# Reshaping a minibinder against the glucose-specific EIIA component

The surface covered by this binder, on the glucose-specific EIIA component of the phosphotransferase system (PTS), was a largely nonpolar patch with acidic residues around its rim. The binder, a helical miniprotein of 88 residues, laid its first helix across the patch and met one edge with its second. All structures and outcomes here are computed predictions, and none was tested by experiment.

Target sequence: MANAATIETLVSPITGDIVALEQVPDEAFASKAVGDGVAVKPTDKTVVSPAAGTIVKIFNTNHAFCLETDKGAEIVVHMGIDTVALEGKGFKRLVEEGAEVVAGQPILEMDLEFLNANARSMISPVVCSNSDDFGALVIKAEGHVVAGQTPLYEIKGK

Starting binder: MPATFLFLIRIMLRNVGQKVEALEKGLVGGRAAKRFVYEAAKTLMNVLRRVVERLYAADPEDPEFRRLRRRFLRLKPRYEELARKYDQ

Predicted complex (target, then binder):
Amino acid sequence: MANAATIETLVSPITGDIVALEQVPDEAFASKAVGDGVAVKPTDKTVVSPAAGTIVKIFNTNHAFCLETDKGAEIVVHMGIDTVALEGKGFKRLVEEGAEVVAGQPILEMDLEFLNANARSMISPVVCSNSDDFGALVIKAEGHVVAGQTPLYEIKGK
Amino acid sequence: MPATFLFLIRIMLRNVGQKVEALEKGLVGGRAAKRFVYEAAKTLMNVLRRVVERLYAADPEDPEFRRLRRRFLRLKPRYEELARKYDQ
Repeated sequence: MANAATIETLVSPITGDIVALEQVPDEAFASKAVGDGVAVKPTDKTVVSPAAGTIVKIFNTNHAFCLETDKGAEIVVHMGIDTVALEGKGFKRLVEEGAEVVAGQPILEMDLEFLNANARSMISPVVCSNSDDFGALVIKAEGHVVAGQTPLYEIKGK
Repeated sequence: MPATFLFLIRIMLRNVGQKVEALEKGLVGGRAAKRFVYEAAKTLMNVLRRVVERLYAADPEDPEFRRLRRRFLRLKPRYEELARKYDQ
């Protein structure tokens, strides 16, 4: 049995508890229409980059960002569900679009007390939106994860 | 219309479009693999359609949404041709 090479290992961008992607209360994420991956329910305010690369998009309401890793993976980190409706409340950006970042570098902060009281859900998808350009995506994390430290998933070569 | 929804629609359009193109061009080898890719495309197309319809009801005049909706409407007949083949 030949093992495909690991193209990239992503670390969790969020400290919290793993939630399987199919359990996310949003069909676009749960169906993998946006991409393959997992979700994290946050227990800490800091959101970090899951890999080295470039922050190609931070949404104006600061609830989501897209990283293009140095290996060409497009990673969407979306804090909570329907959180765009909070119009930026509870989110603070720490970098600007175009920033070159390293794994573990802080990108955003969350006011978790406010968000847990006001968001529909804080289950936060972390998906590779161009996963069809690669081989298998292999989930490495279960239970509790620590931002910038715990391996979340690996992206394999074709 | 919030930028997040439009960004996610763009991603979903690309992902469905890639699956449709792969099936159209015979790039998926094997009957089981073709069935798997088709069922994935069907699922994602249904989700995309519901999202597009909901946003159309809310704000049909957003210029970026209109461009994305045109892409969806061009993809739809291509998907439907596959559906005629695979849903028999």

Each trial altered the current lead, meaning the best design up to that point, and was judged against it.

## Trial 1: A3I/M12R

Both changes fell in the binder's first helix. Ala3 only grazed the target's Phe59, while Met12 rested against the target's Ala28, Ala33 and Val34.

The variant came out far behind in the prediction and was dropped. It had no reliable placement on the target. A charged arginine probably suited the nonpolar surroundings of position 12 poorly, although the effect of A3I could not be separated out.

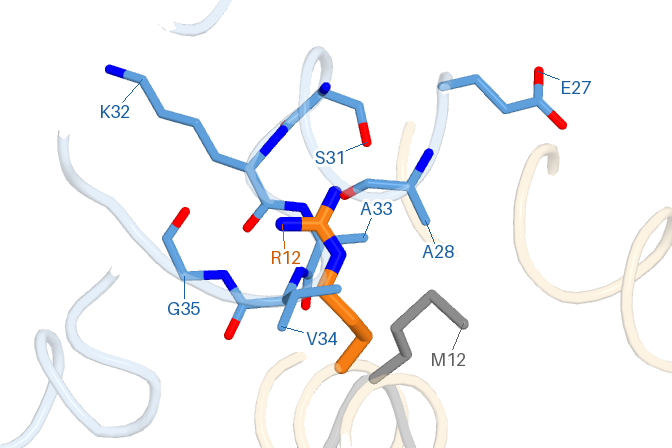
M12R overlaid on the earlier pose near target Ala28, Ala33 and Val34, with the old side chain gray, the new one orange and target residues blue. Only one of the repeated predictions is pictured each time, with dashes for its possible hydrogen bonds; the discussion ignores those that don't recur across predictions.

## Trial 2: R14A

Arg14, also in the first helix, formed a salt bridge with the target's Glu74 and a hydrogen bond to the backbone of its Ser129.

Alanine was expected to hurt badly, so the starting design remained the current lead. No convincing bound arrangement emerged. A methyl group offers neither charge nor a hydrogen bond donor, which plausibly explained the loss.

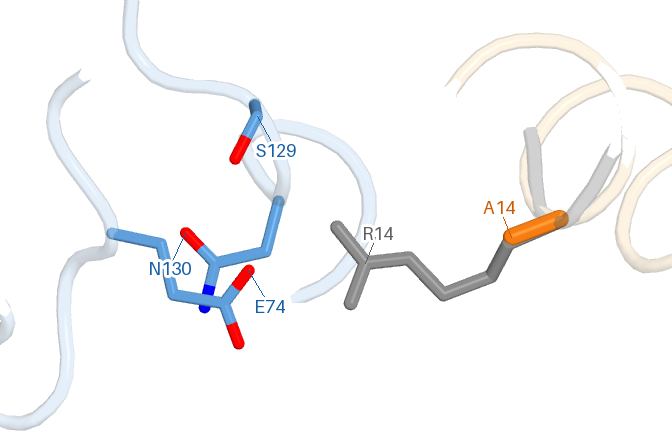
R14A superimposed on the earlier pose, beside target Glu74, Ser129 and Asn130.

## Trial 3: T4Y

Near the start of the first helix, Thr4 sat against the target's Phe59 and His63 and hydrogen-bonded to that histidine.

The prediction put tyrosine far behind, and threonine stayed. The binder's position became uncertain, perhaps because a large aromatic ring could not fit where a compact side chain had been.

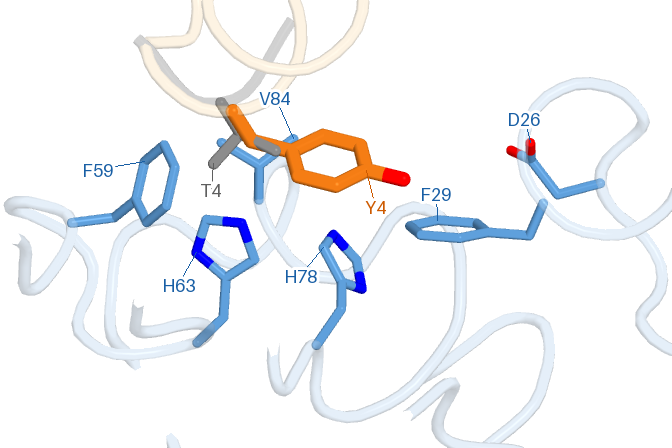
T4Y on the earlier pose, among target Phe59, His63, His78 and Val84.

## Trial 4: V47A/E81V

Val47, in the binder's second helix, leaned on the target's Glu27 and Ala28. Glu81, in the third helix, had no lasting contact with the target.

This pair came out far ahead in the prediction, and both changes were carried forward. Ala47 touched only Glu27, and Val81 still made no stable contact. Elsewhere, binder Phe7 reached target Val76, binder Asn15 gained a hydrogen bond to the backbone of target Ser129, and binder Arg50 settled against Glu27. A smaller residue at 47 may have let the helices seat more closely, but E81V could have acted through the binder's own fold, and neither was tried alone.

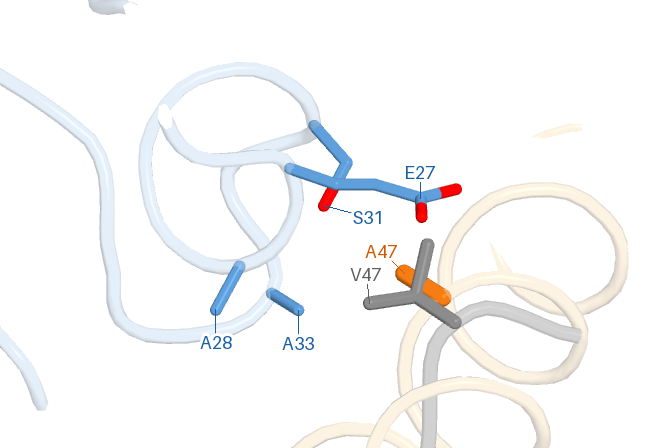
V47A with target Glu27, Ala28, Ser31 and Ala33.

## Trial 5: R14M

In the current lead, binder Arg14 still paired with target Glu74 and bonded to the backbone of target Ser129. Methionine retains much of arginine's length without its charge.

The change was expected to hurt severely and was discarded. The complex could not be modelled with confidence. Length alone apparently could not stand in for arginine's polar tip.

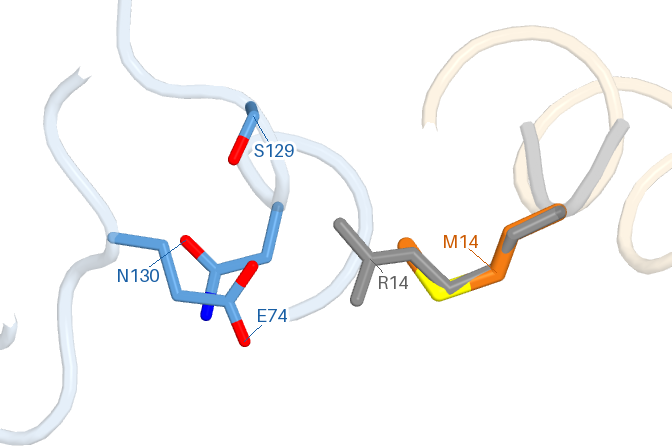
R14M overlaid on the earlier pose, near target Glu74 and Ser129.

## Trial 6: F7M

The ring of Phe7, in the first helix, lay against the target's Phe59, Cys66 and Val76.

Methionine fell far behind in the prediction, leaving the current lead unchanged. There was no trustworthy pose to inspect. Both residues are hydrophobic, so shape was the likelier issue: a flexible chain lacks the broad, rigid face of a ring.

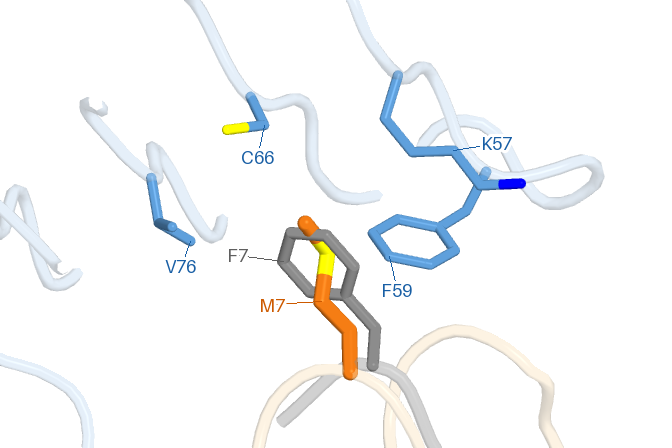
F7M on the earlier pose, with target Phe59, Cys66 and Val76.

## Trial 7: I11L

One helical turn further along the binder, Ile11 contacted the target's Val34 and Ser129. Leucine has the same atoms but branches one carbon further out.

The swap was expected to hurt greatly, and isoleucine was kept. With no dependable placement, contacts could not explain the size of the loss. One possibility was that the site required isoleucine's exact shape.

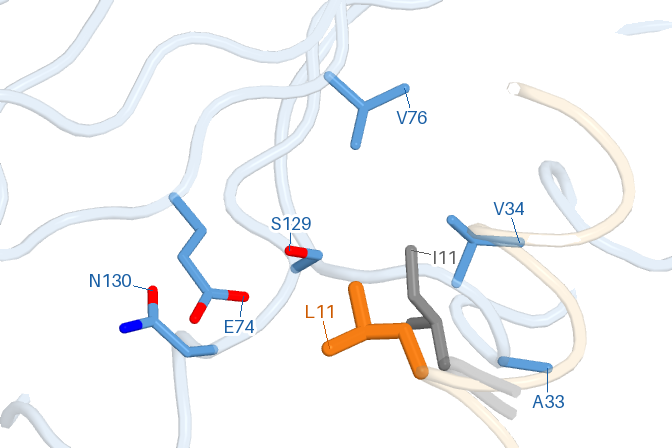
I11L superimposed on the earlier pose, near target Val34, Val76 and Ser129.

## Trial 8: R14V

Valine replaced binder Arg14, the partner of the target's Glu74 side chain and Ser129 backbone.

Arginine stayed, as this variant finished far behind in the prediction. Its binding mode was unresolved. Like alanine and methionine, valine cannot make either polar interaction, which was probably the shared cause. It is also less suited to a helix.

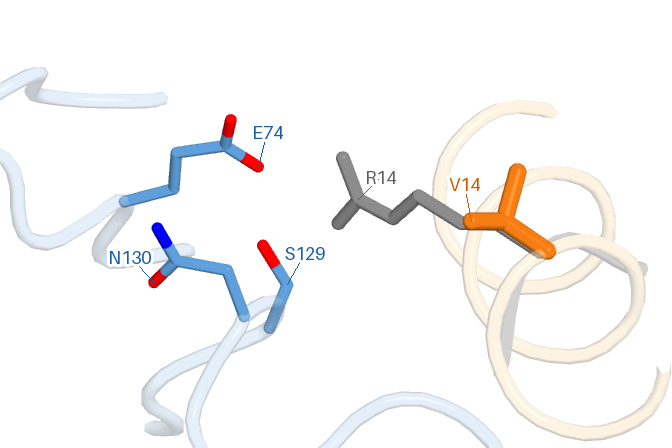
R14V placed on the earlier pose, beside target Glu74, Ser129 and Asn130.

## Trial 9: I11W

This change put tryptophan, the largest side chain, where binder Ile11 met the target's Val34 and Ser129.

The prediction placed it far behind the current lead, and it was set aside. No well-defined complex resulted. Crowding seemed likely, and together with the leucine result this suggested a space sensitive to both size and shape.

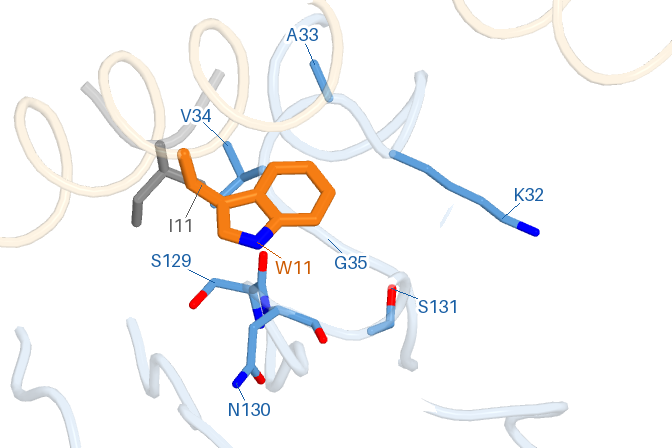
I11W overlaid on the earlier pose, among target Ala33, Val34, Gly35 and Ser129.

## Trial 10: R50N

Arg50, in the second helix, lay along the target's Glu27 and formed a salt bridge with it.

Asparagine was expected to hurt, though less than the preceding losses, and was not kept. Asn50 still hydrogen-bonded to Glu27, but the charge pairing and packing were gone. A short, neutral amide seemed only a partial substitute at this acidic edge.

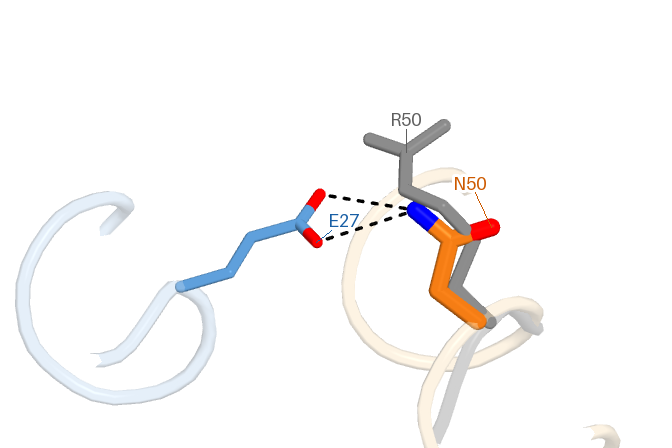
R50N next to target Glu27.

## Trial 11: T4Q/R14S

In the current lead, binder Thr4 touched the target's Phe59, His63 and Val84 and kept its hydrogen bond to His63. Binder Arg14 held the target's Glu74 and Ser129.

Together the changes came out far behind in the prediction, and both were dropped. The binder could not be positioned reliably. Losing arginine might have been enough, given the earlier changes at 14, so the result said little about glutamine at 4.

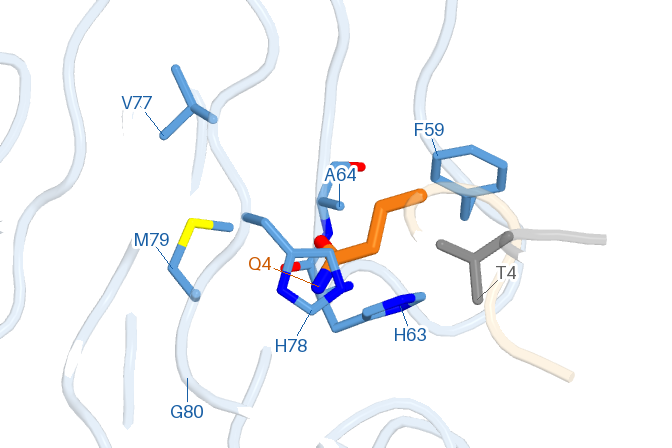
T4Q on the earlier pose, near target Phe59, His63 and His78.

## Trial 12: N15R/R31E

Asn15, in the first helix, hydrogen-bonded to the target backbone at Ala33, Val34 and Ser129. Arg31, in the second helix, made no persistent contact with the target.

The pair was expected to hurt substantially, and the current lead stood. On the target, Arg15 bonded to the backbone of Lys32, Ala33 and Ser129, touched Val34, hydrogen-bonded to Ser131 and formed a salt bridge with Asp132. Binder Glu31 had no regular partner there.

These plentiful contacts did not explain the outcome. Fixing a long, flexible arginine in place may have been costly, or the charge reversal at 31 may have disturbed the binder.

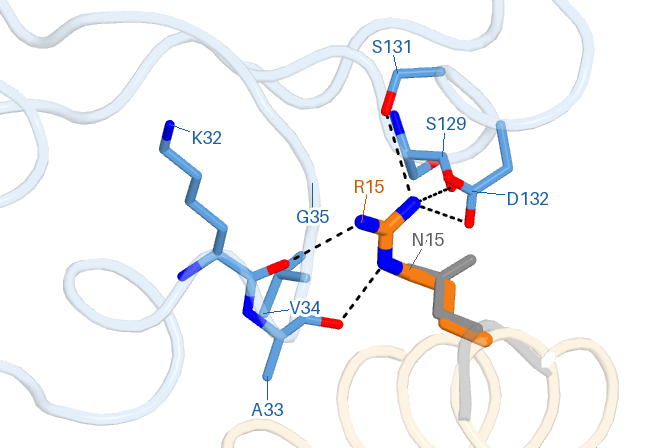
N15R with target Lys32, Ala33, Val34, Ser129, Ser131 and Asp132.

## Trial 13: M12F

Binder Met12 covered the small nonpolar side chains of the target's Ala28, Ala33 and Val34.

Phenylalanine landed far behind in the prediction, so methionine was retained. The variant lacked a credible docked structure. The spot probably needed a side chain that was pliable as well as nonpolar, a reading also consistent with the variant containing M12R.

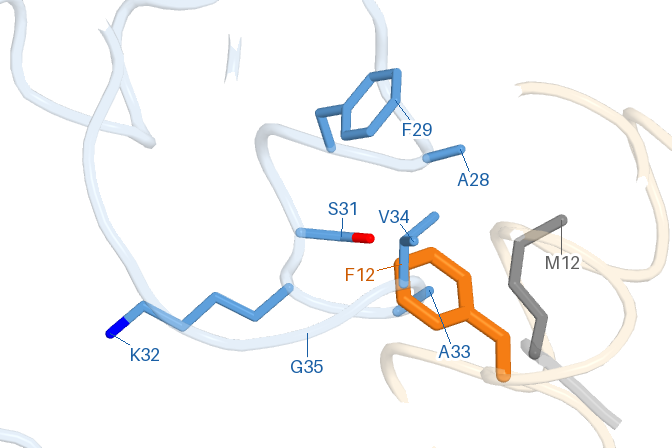
M12F superimposed on the earlier pose, by target Ala28, Ala33 and Val34.

## Trial 14: T4H

Histidine took the place of binder Thr4, which nestled among the target's Phe59, His63 and Val84 and hydrogen-bonded to His63.

This change was expected to hurt heavily and went no further. His4 touched the same residues and also target His78, but lost the hydrogen bond. Binder Pro2 and Ala3 lost contact with target Val84 and Phe59, respectively, and binder Asn15 lost its bond to the backbone of target Ser129. The ring may have wedged the helix away, in keeping with the tyrosine result.

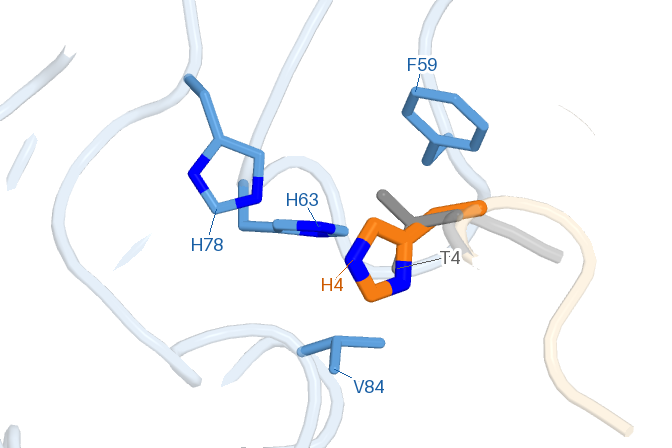
T4H among target Phe59, His63, His78 and Val84.

## Trial 15: F5L/F7Y

In the first helix, Phe5 rested on the target's Val84, and Phe7 on its Phe59, Cys66 and Val76.

The double change trailed far behind in the prediction, and both phenylalanines stayed. No clear pose was obtained. Tyrosine's hydroxyl may have been buried without a partner, or leucine may have covered Val84 less well. The trial could not distinguish these explanations.

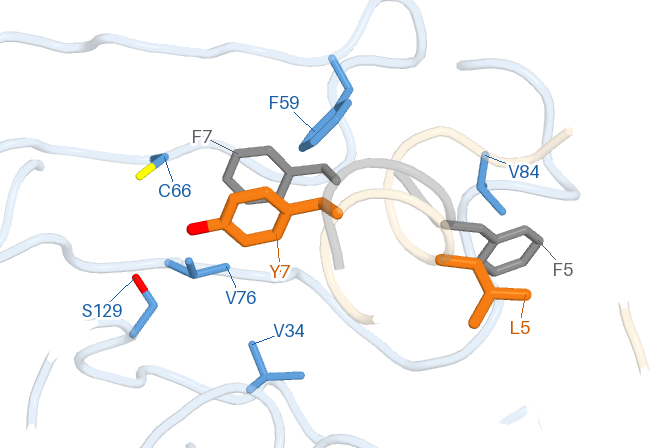
F5L/F7Y overlaid on the earlier pose, with target Phe59, Cys66, Val76 and Val84.

## Trial 16: L44Q

Leu44, in the second helix, lay against Lys32 and Ala33 in a loop of the target.

Glutamine was expected to help greatly, and this variant became the current lead. Gln44 kept those contacts, pressed against target Ser31 and hydrogen-bonded to its backbone. The neighbouring binder residue, Thr43, also came to touch Ser31. Glutamine probably suited this edge because its carbon chain could still pack while its amide engaged a backbone group, which leucine's side chain cannot do.

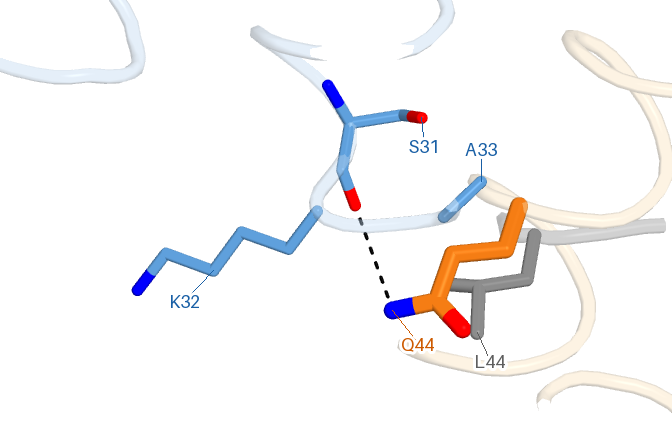
L44Q beside target Ser31, Lys32 and Ala33.

## Trial 17: T4L/I11F

Binder Thr4 still contacted the target's Phe59, His63 and Val84, with a hydrogen bond to His63, while binder Ile11 met the target's Val34 and Ser129.

The prediction left this pair far behind, and neither change was adopted. Where the binder sat was uncertain. Both changes enlarged side chains at positions that had already appeared tightly fitted, so either or both could have been responsible.

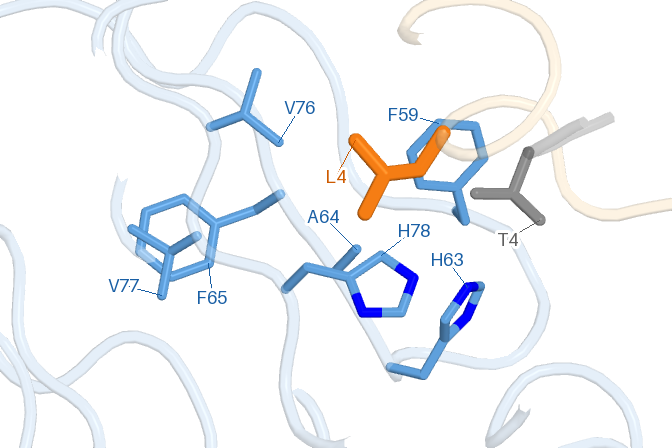
T4L on the earlier pose, near target Phe59, His63 and His78.

## The best design and what the target wants

The best design in the prediction came from trial 16 and carried V47A/L44Q/E81V. It finished far ahead of the start, with a confidently modelled interface.

Final binder: MPATFLFLIRIMLRNVGQKVEALEKGLVGGRAAKRFVYEAAKTQMNALRRVVERLYAADPEDPEFRRLRRRFLRLKPRYEVLARKYDQ

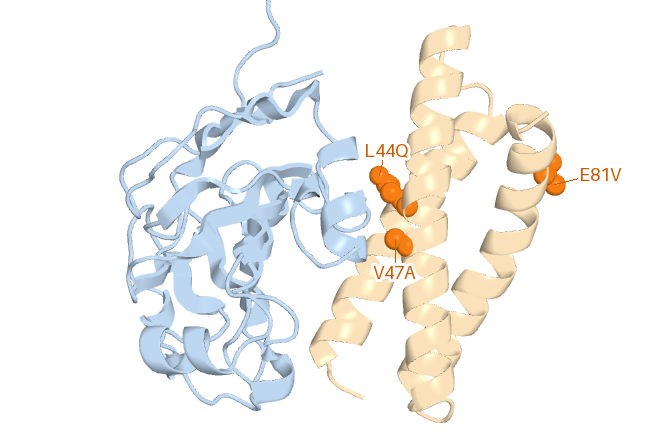
The final complex, with the target pale blue, the binder pale orange and side chains that differ from the start as orange spheres.

The predictions favored a closely fitted first helix. Its nonpolar contacts came chiefly from an aromatic Phe7 on target Phe59, Cys66 and Val76, a β-branched Ile11 on target Val34, and a flexible Met12 over target Ala28, Ala33 and Val34. Binder Phe5 and Leu8 added packing, though neither was changed alone. Position 4 did best with the small, hydrogen-bonding threonine beside target His63.

Around that core, the predictions favored polar partners: binder Arg14 for target Glu74 and Ser129, and binder Arg50 for target Glu27. The best design also kept Asn15 bonded to the target backbone and the unvaried Lys19 paired with target Asp132. On the second helix, glutamine at 44 was preferred for the backbone of target Ser31, and a small alanine at 47 was favored in combination with E81V.

The changes the predictions argued against were removing the arginine at 14 or 50, putting rings at 4, 11 or 12, and treating hydrophobic residues at 7 and 11 as interchangeable.